User: The target is a bacterial glyoxalase: MGQLHHGFNYIELPSTNNAAMKQFYGAAFGWTFEDWGPTYVAIHVAGVDGGFDQESDRKPSDQGSLVILYSDDLLASEASIRSAGAEVSMPAYDFPGGRRFHFKDPSGNELAVWSAKPVMEAEG

The starting binder is a nanobody, numbered sequentially along its chain: EVQLQASGGGLVQAGGSLRLSCAASRSVSSFLLMGWYRQAPGKQRELVASIRDTGTIYYPDSVKGRFAISRDNAENTVYLQMNSLKPEDTAVYYCNTAYTVSNRFWGQGTQVTVSS

Computed backbone of the complex, before any changes:
Amino acid sequence: MGQLHHGFNYIELPSTNNAAMKQFYGAAFGWTFEDWGPTYVAIHVAGVDGGFDQESDRKPSDQGSLVILYSDDLLASEASIRSAGAEVSMPAYDFPGGRRFHFKDPSGNELAVWSAKPVMEAEG
Amino acid sequence: EVQLQASGGGLVQAGGSLRLSCAASRSVSSFLLMGWYRQAPGKQRELVASIRDTGTIYYPDSVKGRFAISRDNAENTVYLQMNSLKPEDTAVYYCNTAYTVSNRFWGQGTQVTVSS
């Protein structure tokens, strides 16, 4: 993965339970992981890598920076996060560029997922 | 890139002691994690000691009380003190480090052989 000068590069999420976090994010989004000892998990996903840190001084939060994931199919993504056990904290809503919903992960971090609106030539 | 060099292995009688060293080409105080792993023939590599940037130290039950990890920031070196060695501790021992970003580095291994 290439590094861009001053680009977004790595996202660390504070965690209360790395096993639960791996199970959720793996099932919901197909993320893959590498354990770095018993209290840190490296996240491998296309684009931007990250980590789950059970010893973080930062607390899980629904009031901090919002990490937003892209999805090709928002309804499928919403179904996957519910099936994986997460709470949808803000139901899907429209905005000019697409739709998005918010959820809380097993540690209590809030994230969102968005999709672009499809181009529907038959409708307009 | 981090270069790691593990040393201090050798042949020792059961009940004896060895001290392994892992010299790093960068400051060890900047690592998120330093770890010692071992791999015996036909077995998977297993973690035997680690120290976090937070200071938290971990040992699995198989070596707890017999092995001690420490670091010397001035010498950029991490140590594994192995006491009360048993034949089942025979393995190639590797040191490993991870940074706060997605980088893990492994050193070359050092052979430890414990004779009964």
């Amino acid at each position: 993965m290439g590094q861009l000068h001053h680009g977004f590069n790595y996202i660390e999420l504070p965690s209360t339970n790395n096993a639960a976090m791996k199970q959720f994010y793996g099932a919901a989004f197909g993320w893959t992981f590498e354990d770095w000892g018993p209290t840190y998990v490296a996240i491998h996903v296309a684009g931007v890598d990250g980590g789950f840190d059970q010893e973080s001084d930062r607390k899980p939060s629904d009031q901090g920076s919002l990490v937003i994931l892209y999805s090709d199919d928002l309804l499928a993504s919403e179904a996957s996060i519910r099936s994986a056990g997460a709470e949808v904290s803000m139901p899907a809503y429209d905005f000019p560029g697409g739709r998005r919903f918010h959820f809380k992960d097993p540690s209590g971090n809030e994230l969102a997922v968005w999709s672009a609106k499809p181009v529907m030539e038959a409708e307009g | 890139e981090v270069q790691l060099q593990a040393s201090g292995g050798g042949l020792v009688q059961a009940g004896g002691s060895l001290r392994l060293s892992c010299a790093a080409s960068r400051s060890v105080s900047s690592f998120l994690l330093m770890g010692w792993y071992r791999q015996a023939p036909g077995k998977q590599r297993e973690l035997v000691a680690s120290i976090r940037d937070t200071g938290t130290i971990y040992y699995p039950d198989s070596v707890k009380g017999r092995f001690a990890i420490s670091r010397d920031n001035a010498e950029n070196t991490v140590y594994l003190q192995m006491n009360s060695l048993k034949p089942e501790d025979t393995a190639v021992y590797y040191c490993n480090t991870a940074y706060t970003v997605s980088n893990r580095f492994w050193g070359q291994g050092t052979q430890v052989t414990v004779s009964s």

What does the site look like?

Advisor: The target presents Glu12, Glu34, Asp35, Tyr40 and Asp53 on strands, and Tyr10, Trp36, Gly37, Pro38, Thr39 and Glu55 in loops, making an acidic surface with aromatic patches. Every structure, gain, loss and neutral effect here is a computational estimate, not a measurement.

User: Should the binder variant R104Q be considered a downgrade from the start?

Advisor: No, it is a predicted upgrade and becomes the best design so far. In CDR3, Arg104 forms a salt bridge with the target's Glu34, hydrogen-bonds to the Asp35 backbone and rests against Trp36. Gln104 keeps the Trp36 contact and hydrogen-bonds to Glu34. A neutral partner apparently suffices, though the contacts don't explain the gain.

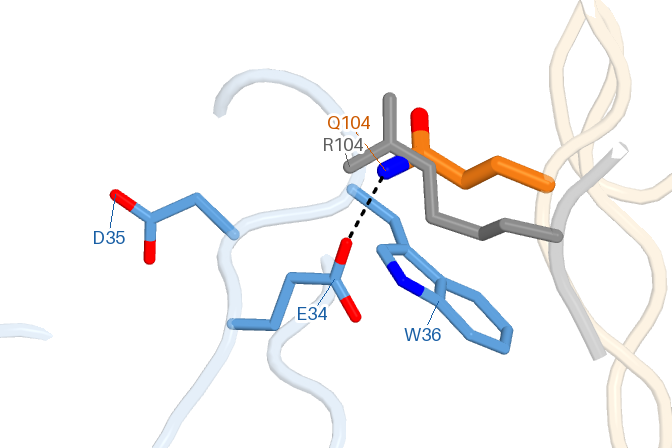
R104Q beside the target's Glu34, Asp35 and Trp36, with the old side chain gray, the new one orange and target residues blue. Each close-up shows one of several predicted models, with close polar atoms joined by dashes; the text counts only contacts that most of the models share.

User: Would Q104D strengthen the binder's grip?

Advisor: No, the predicted grip weakens, so Gln104 stays. Asp104 gives up the hydrogen bond and the Trp36 contact, and places a negative charge near the target's Glu34, which probably repels it.

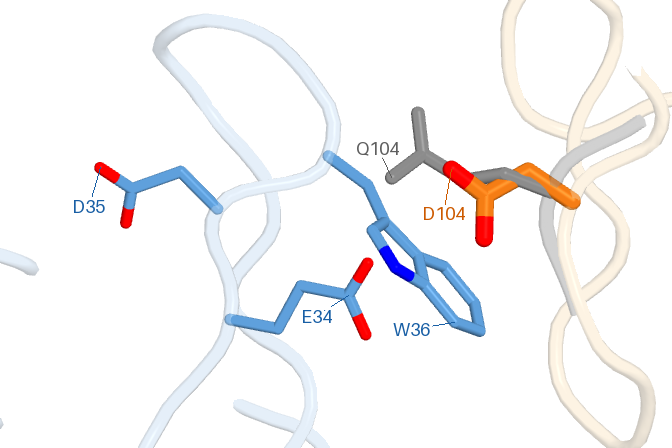
Q104D with the target's Glu34, Asp35 and Trp36.

User: I only have budget for improvements. Does T54L+N103M qualify?

Advisor: It doesn't; predicted binding goes down. Thr54 in CDR2 hydrogen-bonds to the target's Glu55, which leucine, lacking a hydroxyl, only grazes. Position 103 in CDR3 is marginal with either residue, and the binder's Leu33 gains contact with Trp36. The lost hydrogen bond is a plausible cause, but the changes aren't tested separately.

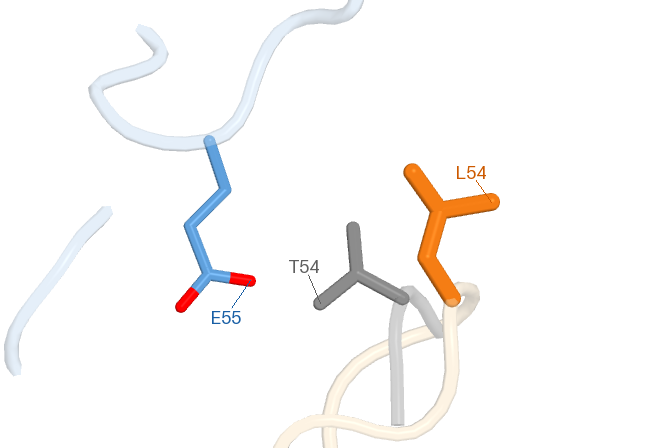
T54L with the target's Glu55.

User: How does T100R affect recognition of the target?

Advisor: Predicted recognition improves, and Arg100 joins Gln104 in the best design so far. Thr100 in CDR3 lies against the target's Tyr40. Arginine instead reaches Glu12 and Asp53 and forms salt bridges with them, so its length and positive charge seem well suited to this acidic patch.

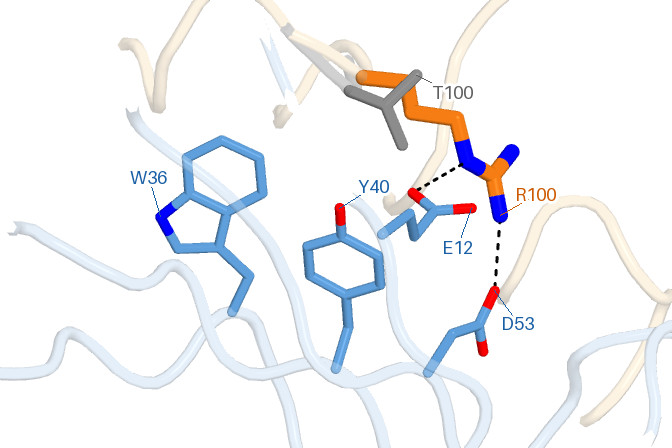
T100R among the target's Glu12, Trp36, Tyr40 and Asp53.

User: Is binding gained or reduced with Y58P?

Advisor: Reduced, in the prediction, so Tyr58 stays. Its ring in CDR2 sits against the target's Pro38, while proline makes no lasting contact. The binder also loses Leu33's contact with Gly37, and the Arg52 salt bridge and Thr54 hydrogen bond to Glu55. Proline's constrained backbone may unsettle the surrounding region.

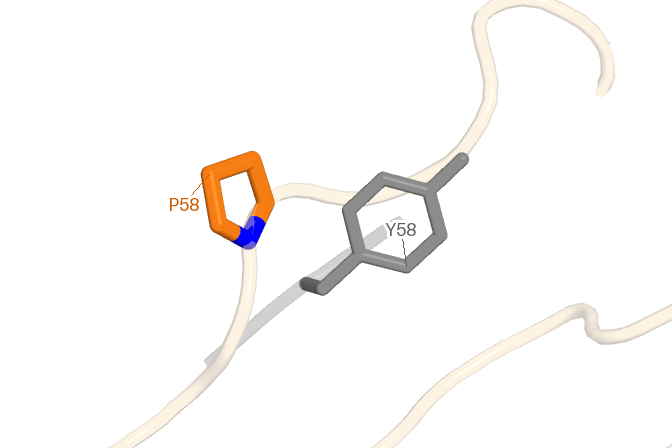
Y58P, with the old binder overlaid on the new pose and no target residue near enough to draw.

User: How does A98Y look for binding?

Advisor: Poor; modelled binding deteriorates, and Ala98 stays. Both side chains at this CDR3 position touch the target's Trp36, but with tyrosine the binder's Gln104 no longer does. There may be little room for anything larger than alanine.

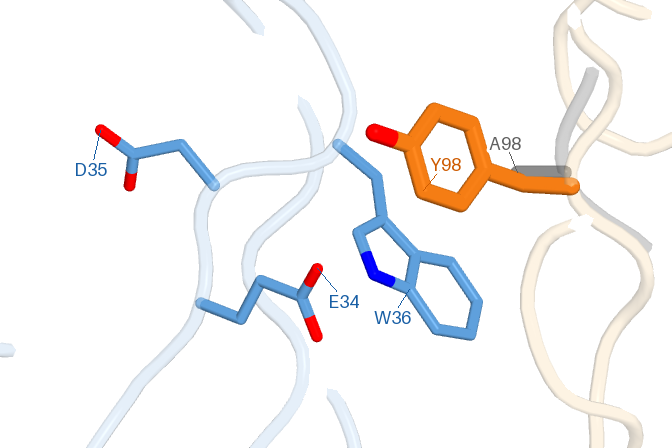
A98Y with the target's Glu34, Asp35 and Trp36.

User: Is T56N+S102W a downgrade from the best design so far?

Advisor: No, it is predicted to be a lateral move, and isn't kept. Asn56 in CDR2 lies against the target's Glu55 and hydrogen-bonds to it, just as threonine does. In CDR3, Trp102 only brushes the target's Trp36, like the serine it replaces.

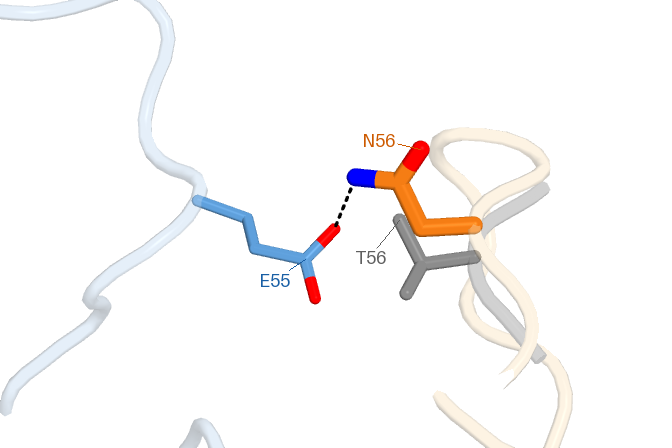
T56N with the target's Glu55.

User: Would R100W tighten the hold on the target?

Advisor: No, the computed hold loosens, so Arg100 stays. Tryptophan nestles against the target's Tyr10 and Tyr40 and hydrogen-bonds to Glu12, but forfeits the salt bridges to Glu12 and Asp53. As arginine also beats threonine, charge seems to matter more here than contact with the rings.

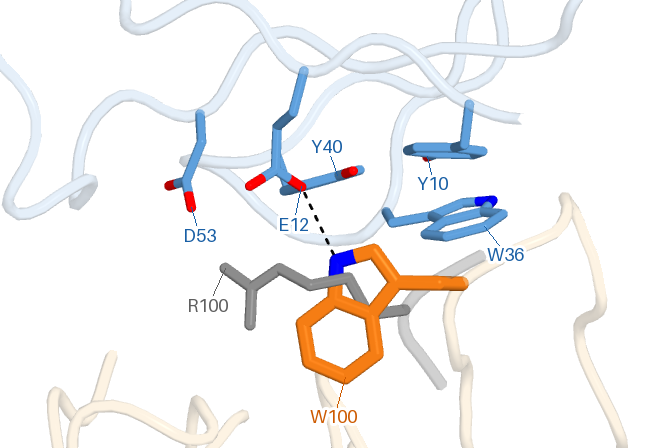
R100W among the target's Tyr10, Glu12, Trp36, Tyr40 and Asp53.

User: Does R52H+A98V qualify as an improvement?

Advisor: It doesn't; predicted binding falls sharply, and the pair is dropped. Arg52 in CDR2 hydrogen-bonds to the target's Thr39 and forms salt bridges with Asp53 and Glu55, while Ala98 touches Trp36. The variant can't be placed reliably, so its contacts are unknown. Histidine is shorter and mostly uncharged, and valine adds bulk; either could contribute.

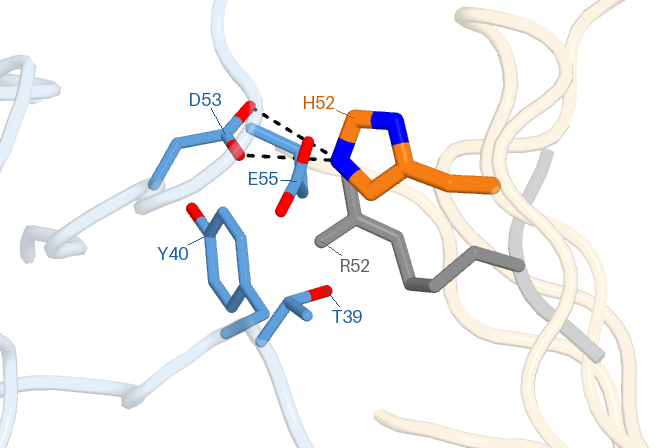
R52H with the target's Thr39, Tyr40, Asp53 and Glu55.

User: Could you help me understand the effect of S50Y on recognition?

Advisor: Predicted recognition looks essentially the same, so Ser50 stays. Serine in CDR2 hardly reaches the target's Pro38, whereas tyrosine covers Gly37, Pro38 and Thr39 and hydrogen-bonds to Thr39 and the Trp36 backbone. The binder's Arg52 gains a bond to the Thr39 backbone but loses its Glu55 salt bridge, and Leu33 leaves Gly37. Gains and losses may cancel.

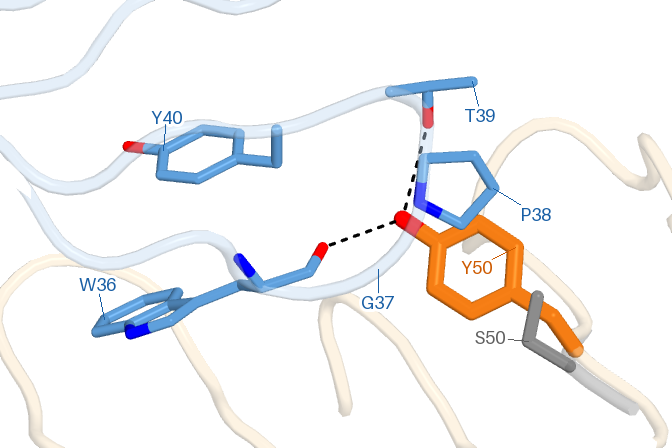
S50Y along the target's Trp36, Gly37, Pro38, Thr39 and Tyr40.

User: Is binding gained or lost with L33Y?

Advisor: Neither, as modelled, and the change isn't kept. Leu33 in CDR1 rests on the target's Trp36 and Gly37. Tyrosine extends to Pro38 too, but the binder's Tyr58 loses that contact, so one ring seems simply to replace another.

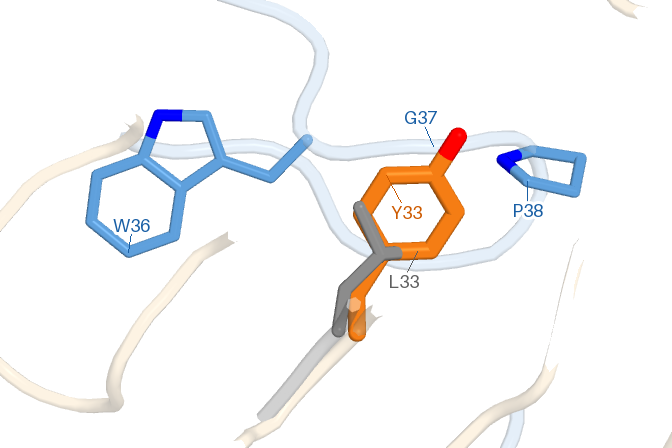
L33Y with the target's Trp36, Gly37 and Pro38.

User: How does Y99L look?

Advisor: Unremarkable, with predicted binding unchanged, so Tyr99 stays. Either residue at this CDR3 position only skims the target's Trp36, which probably leaves little to gain or lose.

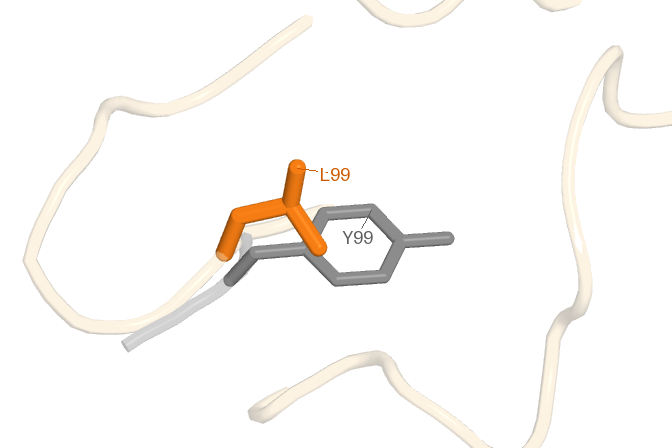
Y99L, with no target residue close enough to show.

User: Should A98T count as a downgrade?

Advisor: Yes, a predicted downgrade, and Ala98 remains. Threonine still meets the target's Trp36, but the binder's Leu33 loses Gly37. As with tyrosine, a larger residue here costs a neighbor its contact, suggesting a tight space.

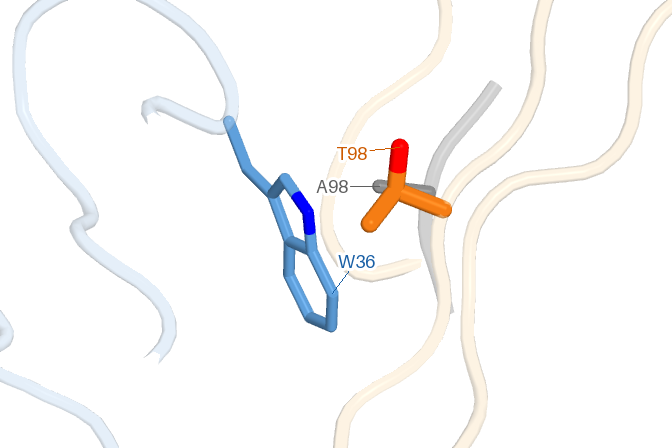
A98T with the target's Trp36.

User: Would L33F strengthen the grip?

Advisor: No, predicted binding stays roughly where it is, and the change is set aside. Like tyrosine, phenylalanine keeps the target's Trp36 and Gly37 and takes over Pro38 from the binder's Tyr58. Gln104 also settles against Glu34, with no evident net benefit.

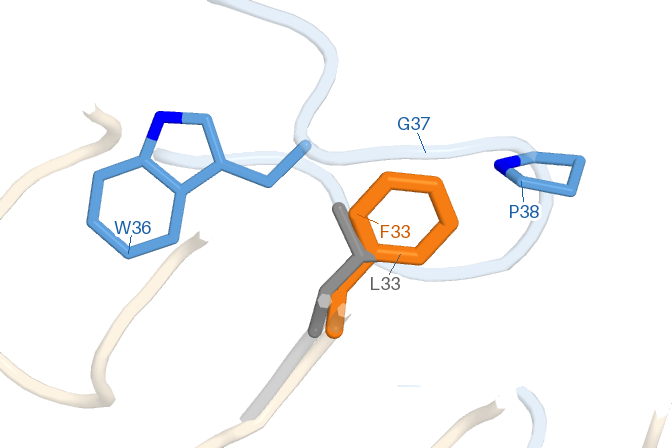
L33F with the target's Trp36, Gly37 and Pro38.

User: Does R52N earn a place in my budget?

Advisor: It doesn't; predicted binding drops steeply, so Arg52 stays. The variant has no trustworthy pose, but short, neutral asparagine cannot reproduce arginine's salt bridges to the target's Asp53 and Glu55. This change stands alone, which supports Arg52 as an anchor.

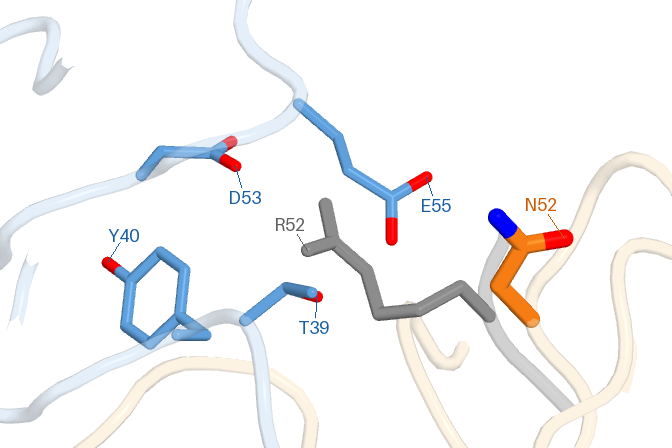
R52N overlaid on the earlier design's pose, with the target's Thr39, Tyr40, Asp53 and Glu55.

User: What does V28I+L33N do to recognition?

Advisor: Predicted recognition improves, and both CDR1 changes enter the best design so far. Position 28 has no persistent target contact before or after. Asn33 keeps the target's Trp36 but lets go of Gly37. Elsewhere, the binder's Ser50 settles against Pro38 and Gln104 against Glu34, while Arg52 trades its Glu55 salt bridge for a hydrogen bond to the Thr39 backbone. The interface may seat itself better, but neither change can be credited alone.

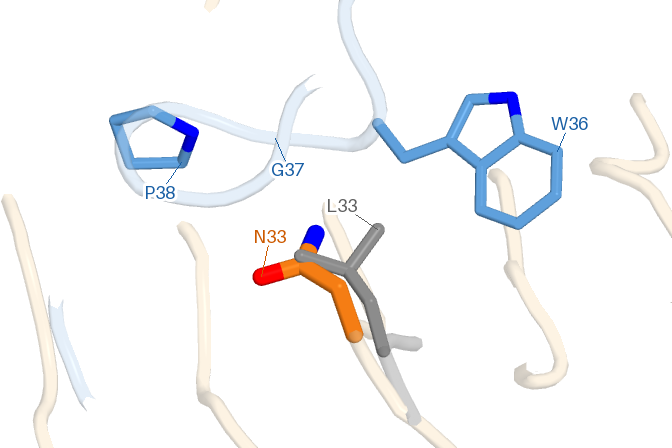
L33N with the target's Trp36, Gly37 and Pro38.

User: Is binding gained or reduced with T56S+I57T?

Advisor: Neither; it is predicted to be unchanged, and the pair isn't kept. Ser56 retains the hydrogen bond to the target's Glu55, though it lies less snugly than threonine. Its CDR2 neighbor at 57 makes no regular contact as either residue.

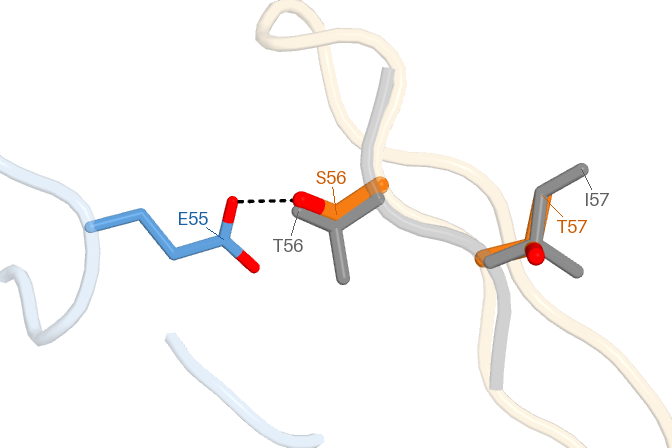
T56S+I57T with the target's Glu55.

User: Which design is best overall?

Advisor: The one carrying V28I+L33N+T100R+R104Q, which is predicted to bind far better than the start and has a confidently modelled interface: EVQLQASGGGLVQAGGSLRLSCAASRSISSFLNMGWYRQAPGKQRELVASIRDTGTIYYPDSVKGRFAISRDNAENTVYLQMNSLKPEDTAVYYCNTAYRVSNQFWGQGTQVTVSS

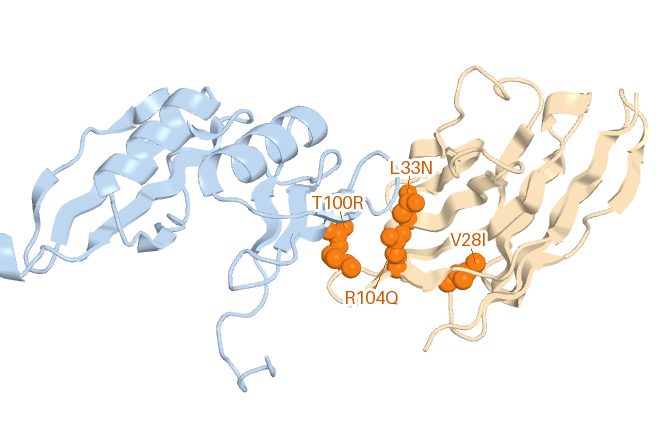
The whole final complex, with the target pale blue, the binder pale orange and side chains that differ from the start as orange spheres.

User: So what does this target want from a binder?

Advisor: The predictions favor long, positive side chains at binder positions 52 and 100, with both arginines pairing with the target's Asp53, Arg52 also bonding to Thr39 and Arg100 to Glu12. At 104, neutral glutamine does best beside Glu34. The target's Glu55 appears to suit small hydrogen-bond donors at 54 and 56.

Around the target's Trp36, the predictions favor tiny Ala98, alongside Leu32 and Asn33, the last judged only together with Ile28. The binder's Tyr58, Ser50 and framework Leu47 cover the target's Pro38, and Val101 meets Tyr10.

They argue against replacing either of those arginines, putting an acid at 104, enlarging 98 or placing proline at 58, and less firmly against leucine at 54. Aromatic rings at 33 or 50 add contacts without improving predicted binding.